# Side-chain replacements in a nanobody against a TNase-like domain-containing protein

The site on this TNase-like domain-containing protein posed a mixed chemical problem. Formed largely from loops and a few strand residues, it placed aromatic and aliphatic side chains beside charged groups and exposed backbone. A binder had to cover the nonpolar surface without burying polar groups that lacked a partner.

Target sequence: MLKAGLLICASLIAVDGDTVKCDGVNMRDMGDGGPFVSGYDTPEIYHPKCQQELELARAAKARMAELLRTPGVEVVYSGKKDKTPSHRPLVWVRLPDGRSIGSILISEGLARKWTPRHTADWCD

Starting nanobody (VHH) sequence: QLQLVESGGGLVQAGGSLRLSCTASGSMYIAGWFRQGPGKEREFVAYIFSDGRSTYYADSVKGRFTISRDNAKNTLYLQMNSLKSEDTAVYYCAADDDEDSDEPVWGKGTRVTVSS

Residues were numbered sequentially along each chain, without an antibody numbering scheme. In the starting model, the binder's Phe44, Tyr47, Phe49 and Tyr56 gathered around target Trp92, while the binder's Asp96 and Glu103 formed salt bridges with target Lys80 and Lys83, respectively.

All structures and outcomes were computed predictions, assessed at the interface, and none was measured. Each trial was compared with the parent sequence, meaning the best design up to that point.

## 1. F49L

The replacement F49L, in the binder's CDR2, weakened predicted binding and was not retained. Phe49 had rested against target Ala4, Gly5, Val76, Ser78 and Trp92, whereas leucine reached only Ala4. Losses elsewhere included the contact of binder Phe44 with target Trp92 and the hydrogen bond from binder Tyr47 to the backbone of target Ser78. Leucine preserved hydrophobicity but probably lacked the breadth and flat shape needed to span this patch.

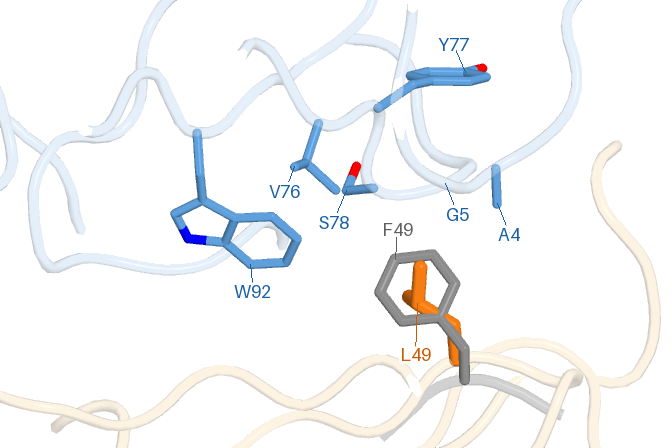
F49L with target Ala4, Gly5, Val76, Tyr77, Ser78 and Trp92, showing the old side chain in gray, the new one in orange and the target residues in blue. Here and below, any dashes link polar atoms that lie close in one sampled model; some don't hold up in repeat predictions, and the text doesn't count them.

## 2. Y47W and E103K

Together, Y47W and E103K gave a better predicted binder, which became the parent sequence. At the edge of CDR2, Trp47 kept the tyrosine's contacts with target Pro35 and Trp92 and its hydrogen bond to the Ser78 backbone. It exchanged packing against target Ser78 for contact with Phe36 and Lys80, consistent with an indole offering a wider surface while still donating a hydrogen bond.

In CDR3, Lys103 gave up the salt bridge to target Lys83 and found no lasting partner. The tryptophan seemed the likelier source of the gain, although this trial alone could not separate the replacements.

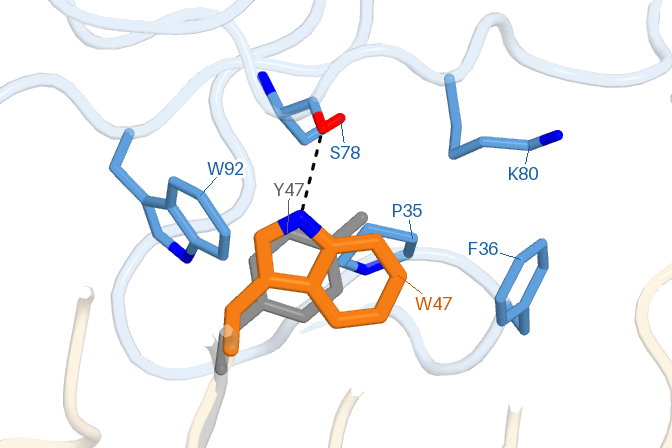
Y47W with target Pro35, Phe36, Ser78, Lys80 and Trp92.

## 3. I30Q

With I30Q in CDR1, the modelled interface improved, and the replacement was carried forward. Ile30 had lain against target Gly79 and Lys80, while glutamine only brushed Ala4 and Ser78. A polar amide may have been easy to accommodate at this edge of the site, but the contacts did not explain the gain.

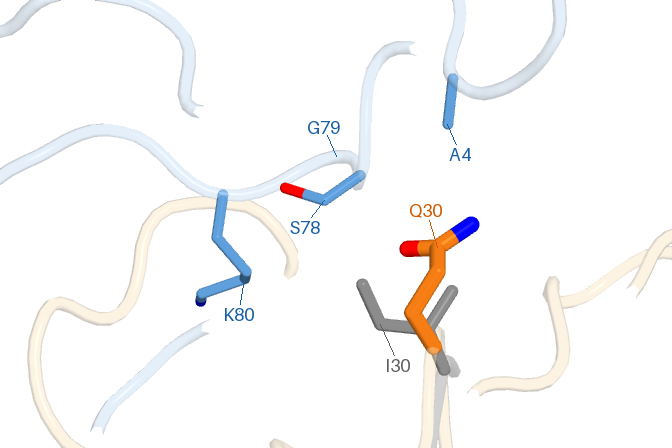
I30Q with target Ala4, Ser78, Gly79 and Lys80.

## 4. W47L and A94F

The variant carrying W47L and A94F scored far below the parent sequence and was discarded. It could not be placed reliably on the target, so its contacts were unknown. Leucine removed the indole that had bridged target Pro35, Phe36, Lys80 and Trp92 and hydrogen-bonded to the Ser78 backbone. At the base of CDR3, phenylalanine added bulk where Ala94 already touched target Phe36. Lost packing, crowding or both could have been responsible.

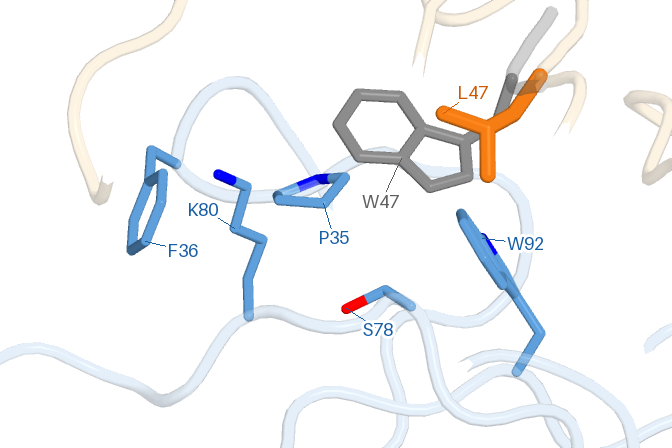
W47L with target Pro35, Phe36, Ser78, Lys80 and Trp92.

## 5. Q30Y

Predicted binding was essentially unchanged by Q30Y, and the parent sequence kept glutamine. Tyrosine settled against target Gly79 and Lys80, as isoleucine once had, while binder Phe49 lost contact with target Tyr77. Closer packing from position 30 therefore brought no net advantage over the glancing contacts of glutamine.

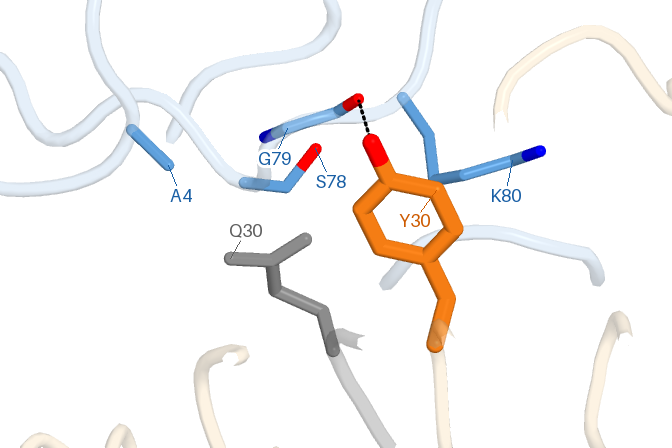
Q30Y with target Ala4, Ser78, Gly79 and Lys80.

## 6. Y56F

Y56F, on the strand following the CDR2 loop, produced a poorer predicted binder and was dropped. Tyr56 had touched Val76, Trp92 and Arg94 on the target's strands. Phenylalanine held Trp92 and Arg94 but no longer reached Val76, and binder Arg42 separated from target Val37. Because only the hydroxyl was removed, that group apparently mattered, perhaps by extending the ring's reach or offering a polar partner to the target arginine.

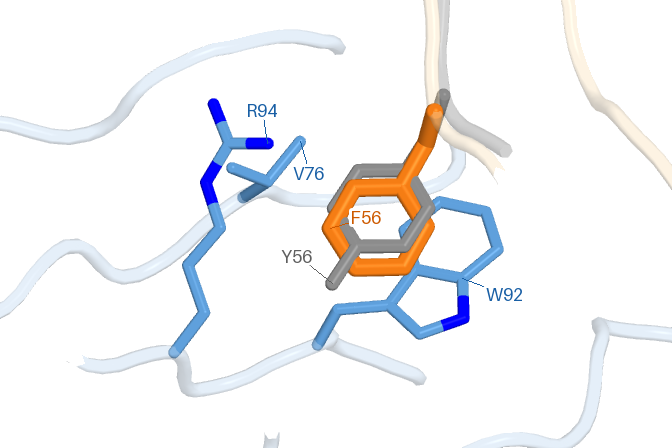
Y56F with target Val76, Trp92 and Arg94.

## 7. A94I and S101Y

When A94I was combined with S101Y, the modelled interface deteriorated, and neither was kept. Ile94 still touched target Phe36, but the binder's Phe34, Trp47 and Trp106 all lost contact with that ring, suggesting that the larger side chain disturbed its seating. In CDR3, the backbone of Ser101 had hydrogen-bonded to target Lys80, whereas Tyr101 made no persistent contact. Either disruption could have accounted for the result.

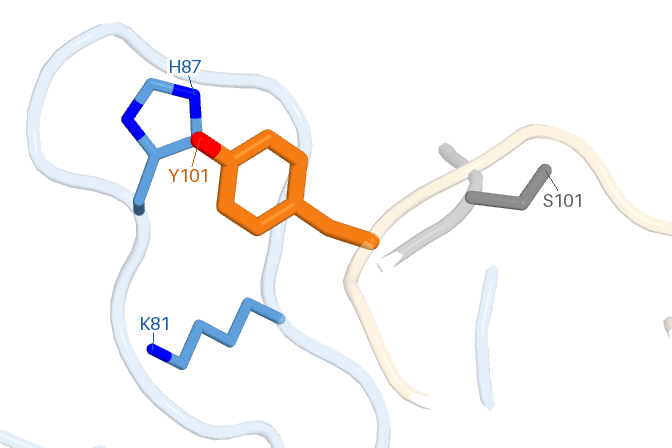
S101Y with target Lys81 and His87, with the old binder laid onto the new pose.

## 8. D102K and P104E

The CDR3 replacements D102K and P104E scored about level with the parent sequence and were not adopted. Glu104 preserved the proline's contact with target Phe36 and added a salt bridge to target Lys83. Position 102 stayed peripheral, grazing target Lys83 and His87 as aspartate and Lys80 and Lys83 as lysine. The added positive charge near those lysines may have offset the new bridge, or an exposed ion pair may simply have been worth little.

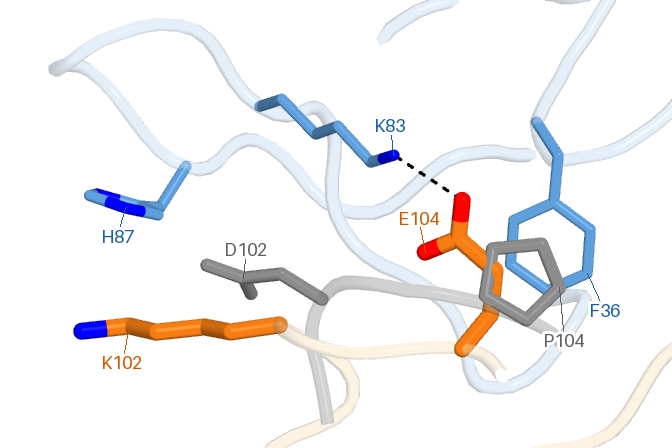
P104E and D102K with target Phe36, Lys83 and His87.

## 9. W47Y and P104A

Pairing W47Y with P104A made predicted binding weaker, so the parent sequence stood. Tyr47 retained the hydrogen bond to the target's Ser78 backbone and the contacts with Pro35 and Trp92, but did not reach Phe36 or Lys80. Ala104 touched target Phe36 as proline had, and binder Asp96 gained packing against target Lys80. The lost contacts pointed to position 47, though the pair did not isolate it.

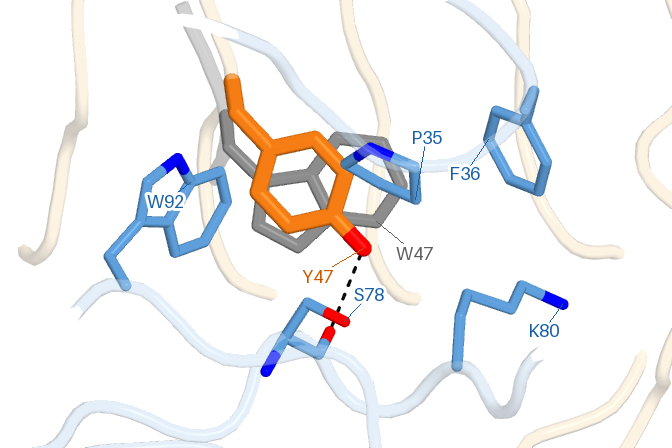
W47Y, from the paired variant, with target Pro35, Phe36, Ser78, Lys80 and Trp92.

## 10. W47Y

W47Y alone also scored below the parent sequence, and tryptophan was retained. Tyrosine again kept the hydrogen bond to the backbone of target Ser78 while losing Phe36 and Lys80. This single replacement isolated a preference for tryptophan, probably owing to its larger ring system, and supported the view that Y47W had contributed to the gain in trial 2.

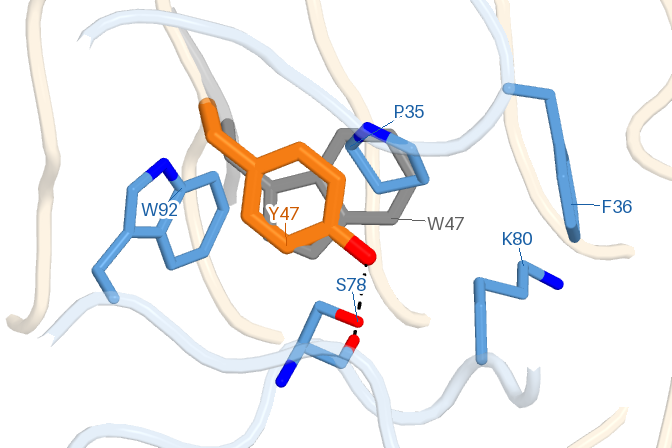
W47Y alone with target Pro35, Phe36, Ser78, Lys80 and Trp92.

## 11. A94V

A94V yielded a comparable predicted binder and was not carried forward. Valine touched target Phe36 as alanine had, and binder Phe34 gained contact with target Gly34. The losses around Phe36 seen in trial 7 did not recur. Position 94 thus tolerated a modest increase in size, while the effects of isoleucine and phenylalanine remained entangled with their accompanying replacements.

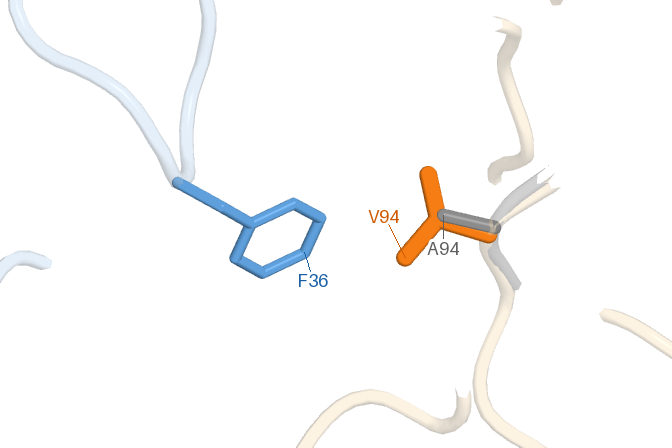
A94V with target Phe36.

## 12. Q30I and W47I

After Q30I and W47I, predicted binding was far weaker, and the variant was rejected. No dependable binding arrangement emerged. The first replacement reversed the favorable change of trial 3, and the second substituted a branched aliphatic group that could neither match the indole's surface nor hydrogen-bond to target Ser78. The resemblance to trial 4 suggested that position 47 needed an aromatic hydrogen-bond donor, although neither aliphatic residue was tested alone.

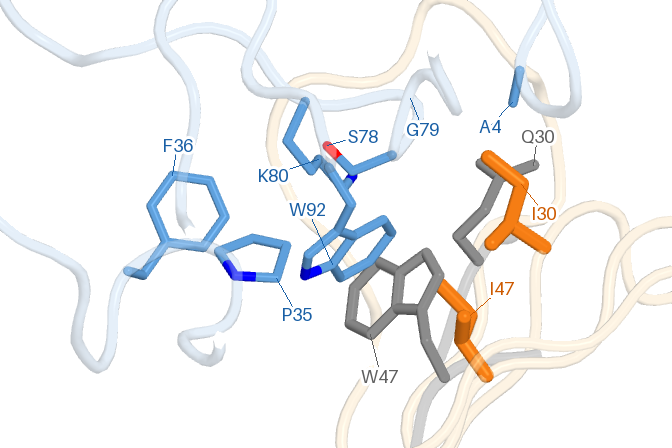
W47I and Q30I with target Ala4, Pro35, Phe36, Ser78, Gly79, Lys80 and Trp92.

## 13. Y56D and D102N

Y56D with D102N gave a far poorer predicted binder, which was set aside. Its position on the target was too uncertain for contacts to be assigned. In the parent sequence, Tyr56 had covered target Val76, Trp92 and Arg94, while Asp102 had only skimmed target Lys83 and His87. Loss of the ring was therefore the more plausible cause, though unproven. Aspartate could in principle pair with the target arginine, but its short, charged side chain was ill suited to the adjoining nonpolar surface.

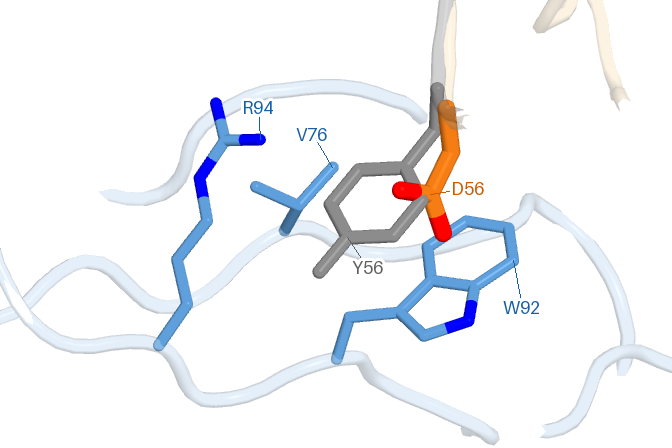
Y56D with target Val76, Trp92 and Arg94, with the variant laid onto the earlier design's pose.

## 14. F49Y

F49Y left predicted binding about the same, and phenylalanine stayed. Tyrosine maintained contact with target Ala4, Gly5, Tyr77 and Ser78 and added a hydrogen bond to the Tyr77 backbone. It lost target Val76, and binder Arg42 lost target Val37. Either six-membered ring appeared to suit the patch, with the new hydrogen bond perhaps only repaying the lost packing and the cost of removing water from the hydroxyl.

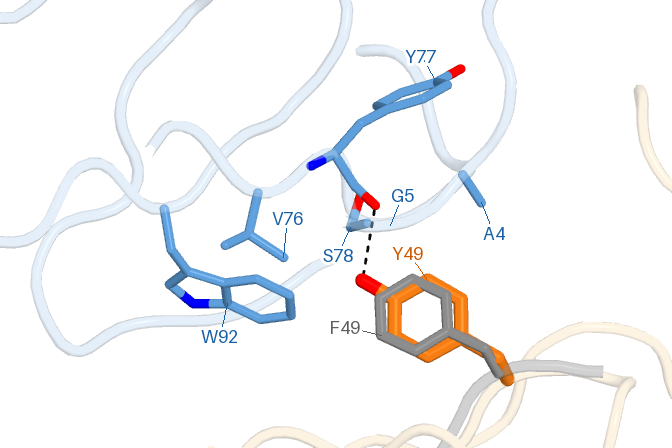
F49Y with target Ala4, Gly5, Val76, Tyr77, Ser78 and Trp92.

## 15. D102G

The D102G variant scored on a par with the parent sequence and did not displace it. Asp102 had made only marginal contact with target Lys83 and His87, and glycine made none that persisted. In this version of CDR3, the side chain apparently contributed little.

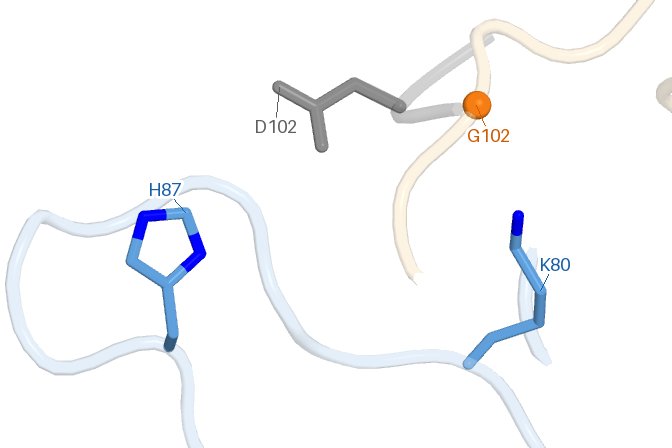
D102G with target Lys80 and His87.

## 16. F49H

With F49H, the modelled interface deteriorated, and the replacement was discarded. Histidine touched only target Ala4, giving up Gly5, Val76, Tyr77 and Ser78. New hydrogen bonds from binder Gln30 and Ser54 to the backbone of target Gly79 and Ala4, respectively, did not compensate. Taken with the leucine and tyrosine results, this suggested that position 49 required a phenyl-sized ring, for which the smaller, more polar imidazole was an inadequate substitute.

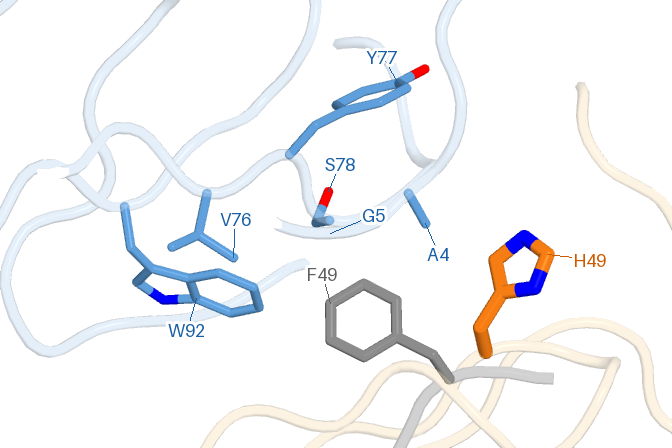
F49H with target Ala4, Gly5, Val76, Tyr77, Ser78 and Trp92.

## 17. E99D and P104A

The CDR3 replacements E99D and P104A made predicted binding stronger, and both entered the parent sequence. Their own contacts changed little: position 99 went from grazing target Lys80 to grazing Gly79, and position 104 stayed against target Phe36. Elsewhere, binder Asp100 gained contact with target Met1 and a hydrogen bond to target Tyr77, and binder Phe49 regained target Trp92. The binder's Phe34 and Trp47 released target Phe36, and its Arg42 left target Val37.

Shortening one side chain and removing the proline's backbone constraint may have let the loop settle differently. Neither replacement could be credited alone, and P104A had also been present in the poorer variant of trial 9.

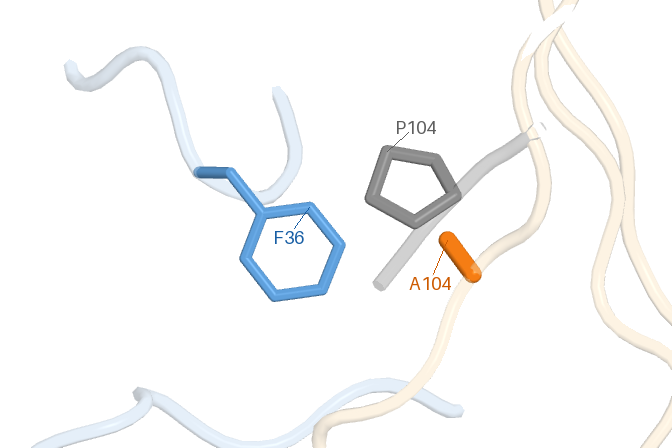
P104A with target Phe36.

## 18. D100W and D102W

Introducing D100W and D102W produced a poorer predicted binder, and both aspartates were kept. In the new parent sequence, Asp100 lay against target Met1 and Leu2, hydrogen-bonded to Tyr77 and the backbones of Leu2 and Gly79, and formed a salt bridge with Lys81. Trp100 held no stable contact. Binder Asp102, previously peripheral, now met target Lys81, Lys83 and His87, with hydrogen bonds to the latter two, whereas Trp102 merely rested on Lys83.

Binder Ser101 also lost its hydrogen bond to target Lys80, and binder Phe49 lost target Val76 and Trp92. Renewed packing around target Phe36 did not make up the difference. Small acidic residues apparently suited this lysine-rich loop better than bulky rings, although the two positions were not separated.

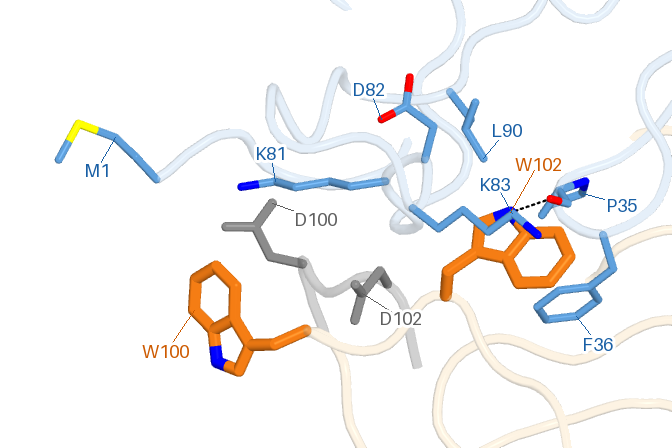
D102W and D100W with target Met1, Pro35, Phe36, Lys81, Asp82, Lys83 and Leu90.

## Final design and requirements of the site

The best design came from trial 17 and carried I30Q, Y47W, E99D, E103K and P104A. It scored far above the starting nanobody, and its interface was predicted with confidence.

Final sequence: QLQLVESGGGLVQAGGSLRLSCTASGSMYQAGWFRQGPGKEREFVAWIFSDGRSTYYADSVKGRFTISRDNAKNTLYLQMNSLKSEDTAVYYCAADDDDDSDKAVWGKGTRVTVSS

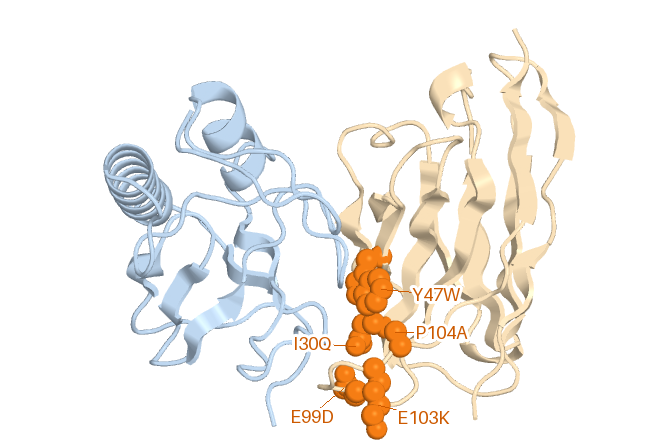
The whole final complex, with the target in pale blue, the binder in pale orange and the side chains that differ from the start as orange spheres.

The predictions favored an aromatic cluster around target Trp92, formed by binder positions 47, 49 and 56 together with the unvaried Phe44. Tryptophan served best at 47, where it combined broad packing with a hydrogen bond to the target's Ser78 backbone. Position 49 accepted phenylalanine or tyrosine. Position 56 preferred tyrosine, which hydrogen-bonded to target Arg94 in the final model.

Beside this cluster, the models favored a polar, acidic CDR3 along the target loop from Gly79 to His87. Binder Asp96 and Asp100 paired with target Lys80 and Lys81, while the binder's Ser101 and Asp102 supplied hydrogen bonds. Binder Asp99 and Ala104 were favored as a pair, glutamine or tyrosine served at position 30, and alanine or valine fitted at 94.

The predictions argued against smaller side chains at 47, leucine or histidine at 49, and removal of the hydroxyl at 56. On the less certain evidence of paired replacements, they also disfavored aspartate at 56, residues larger than valine at 94, and bulky aromatics at 100 to 102, where the modelled target was better served by small polar side chains.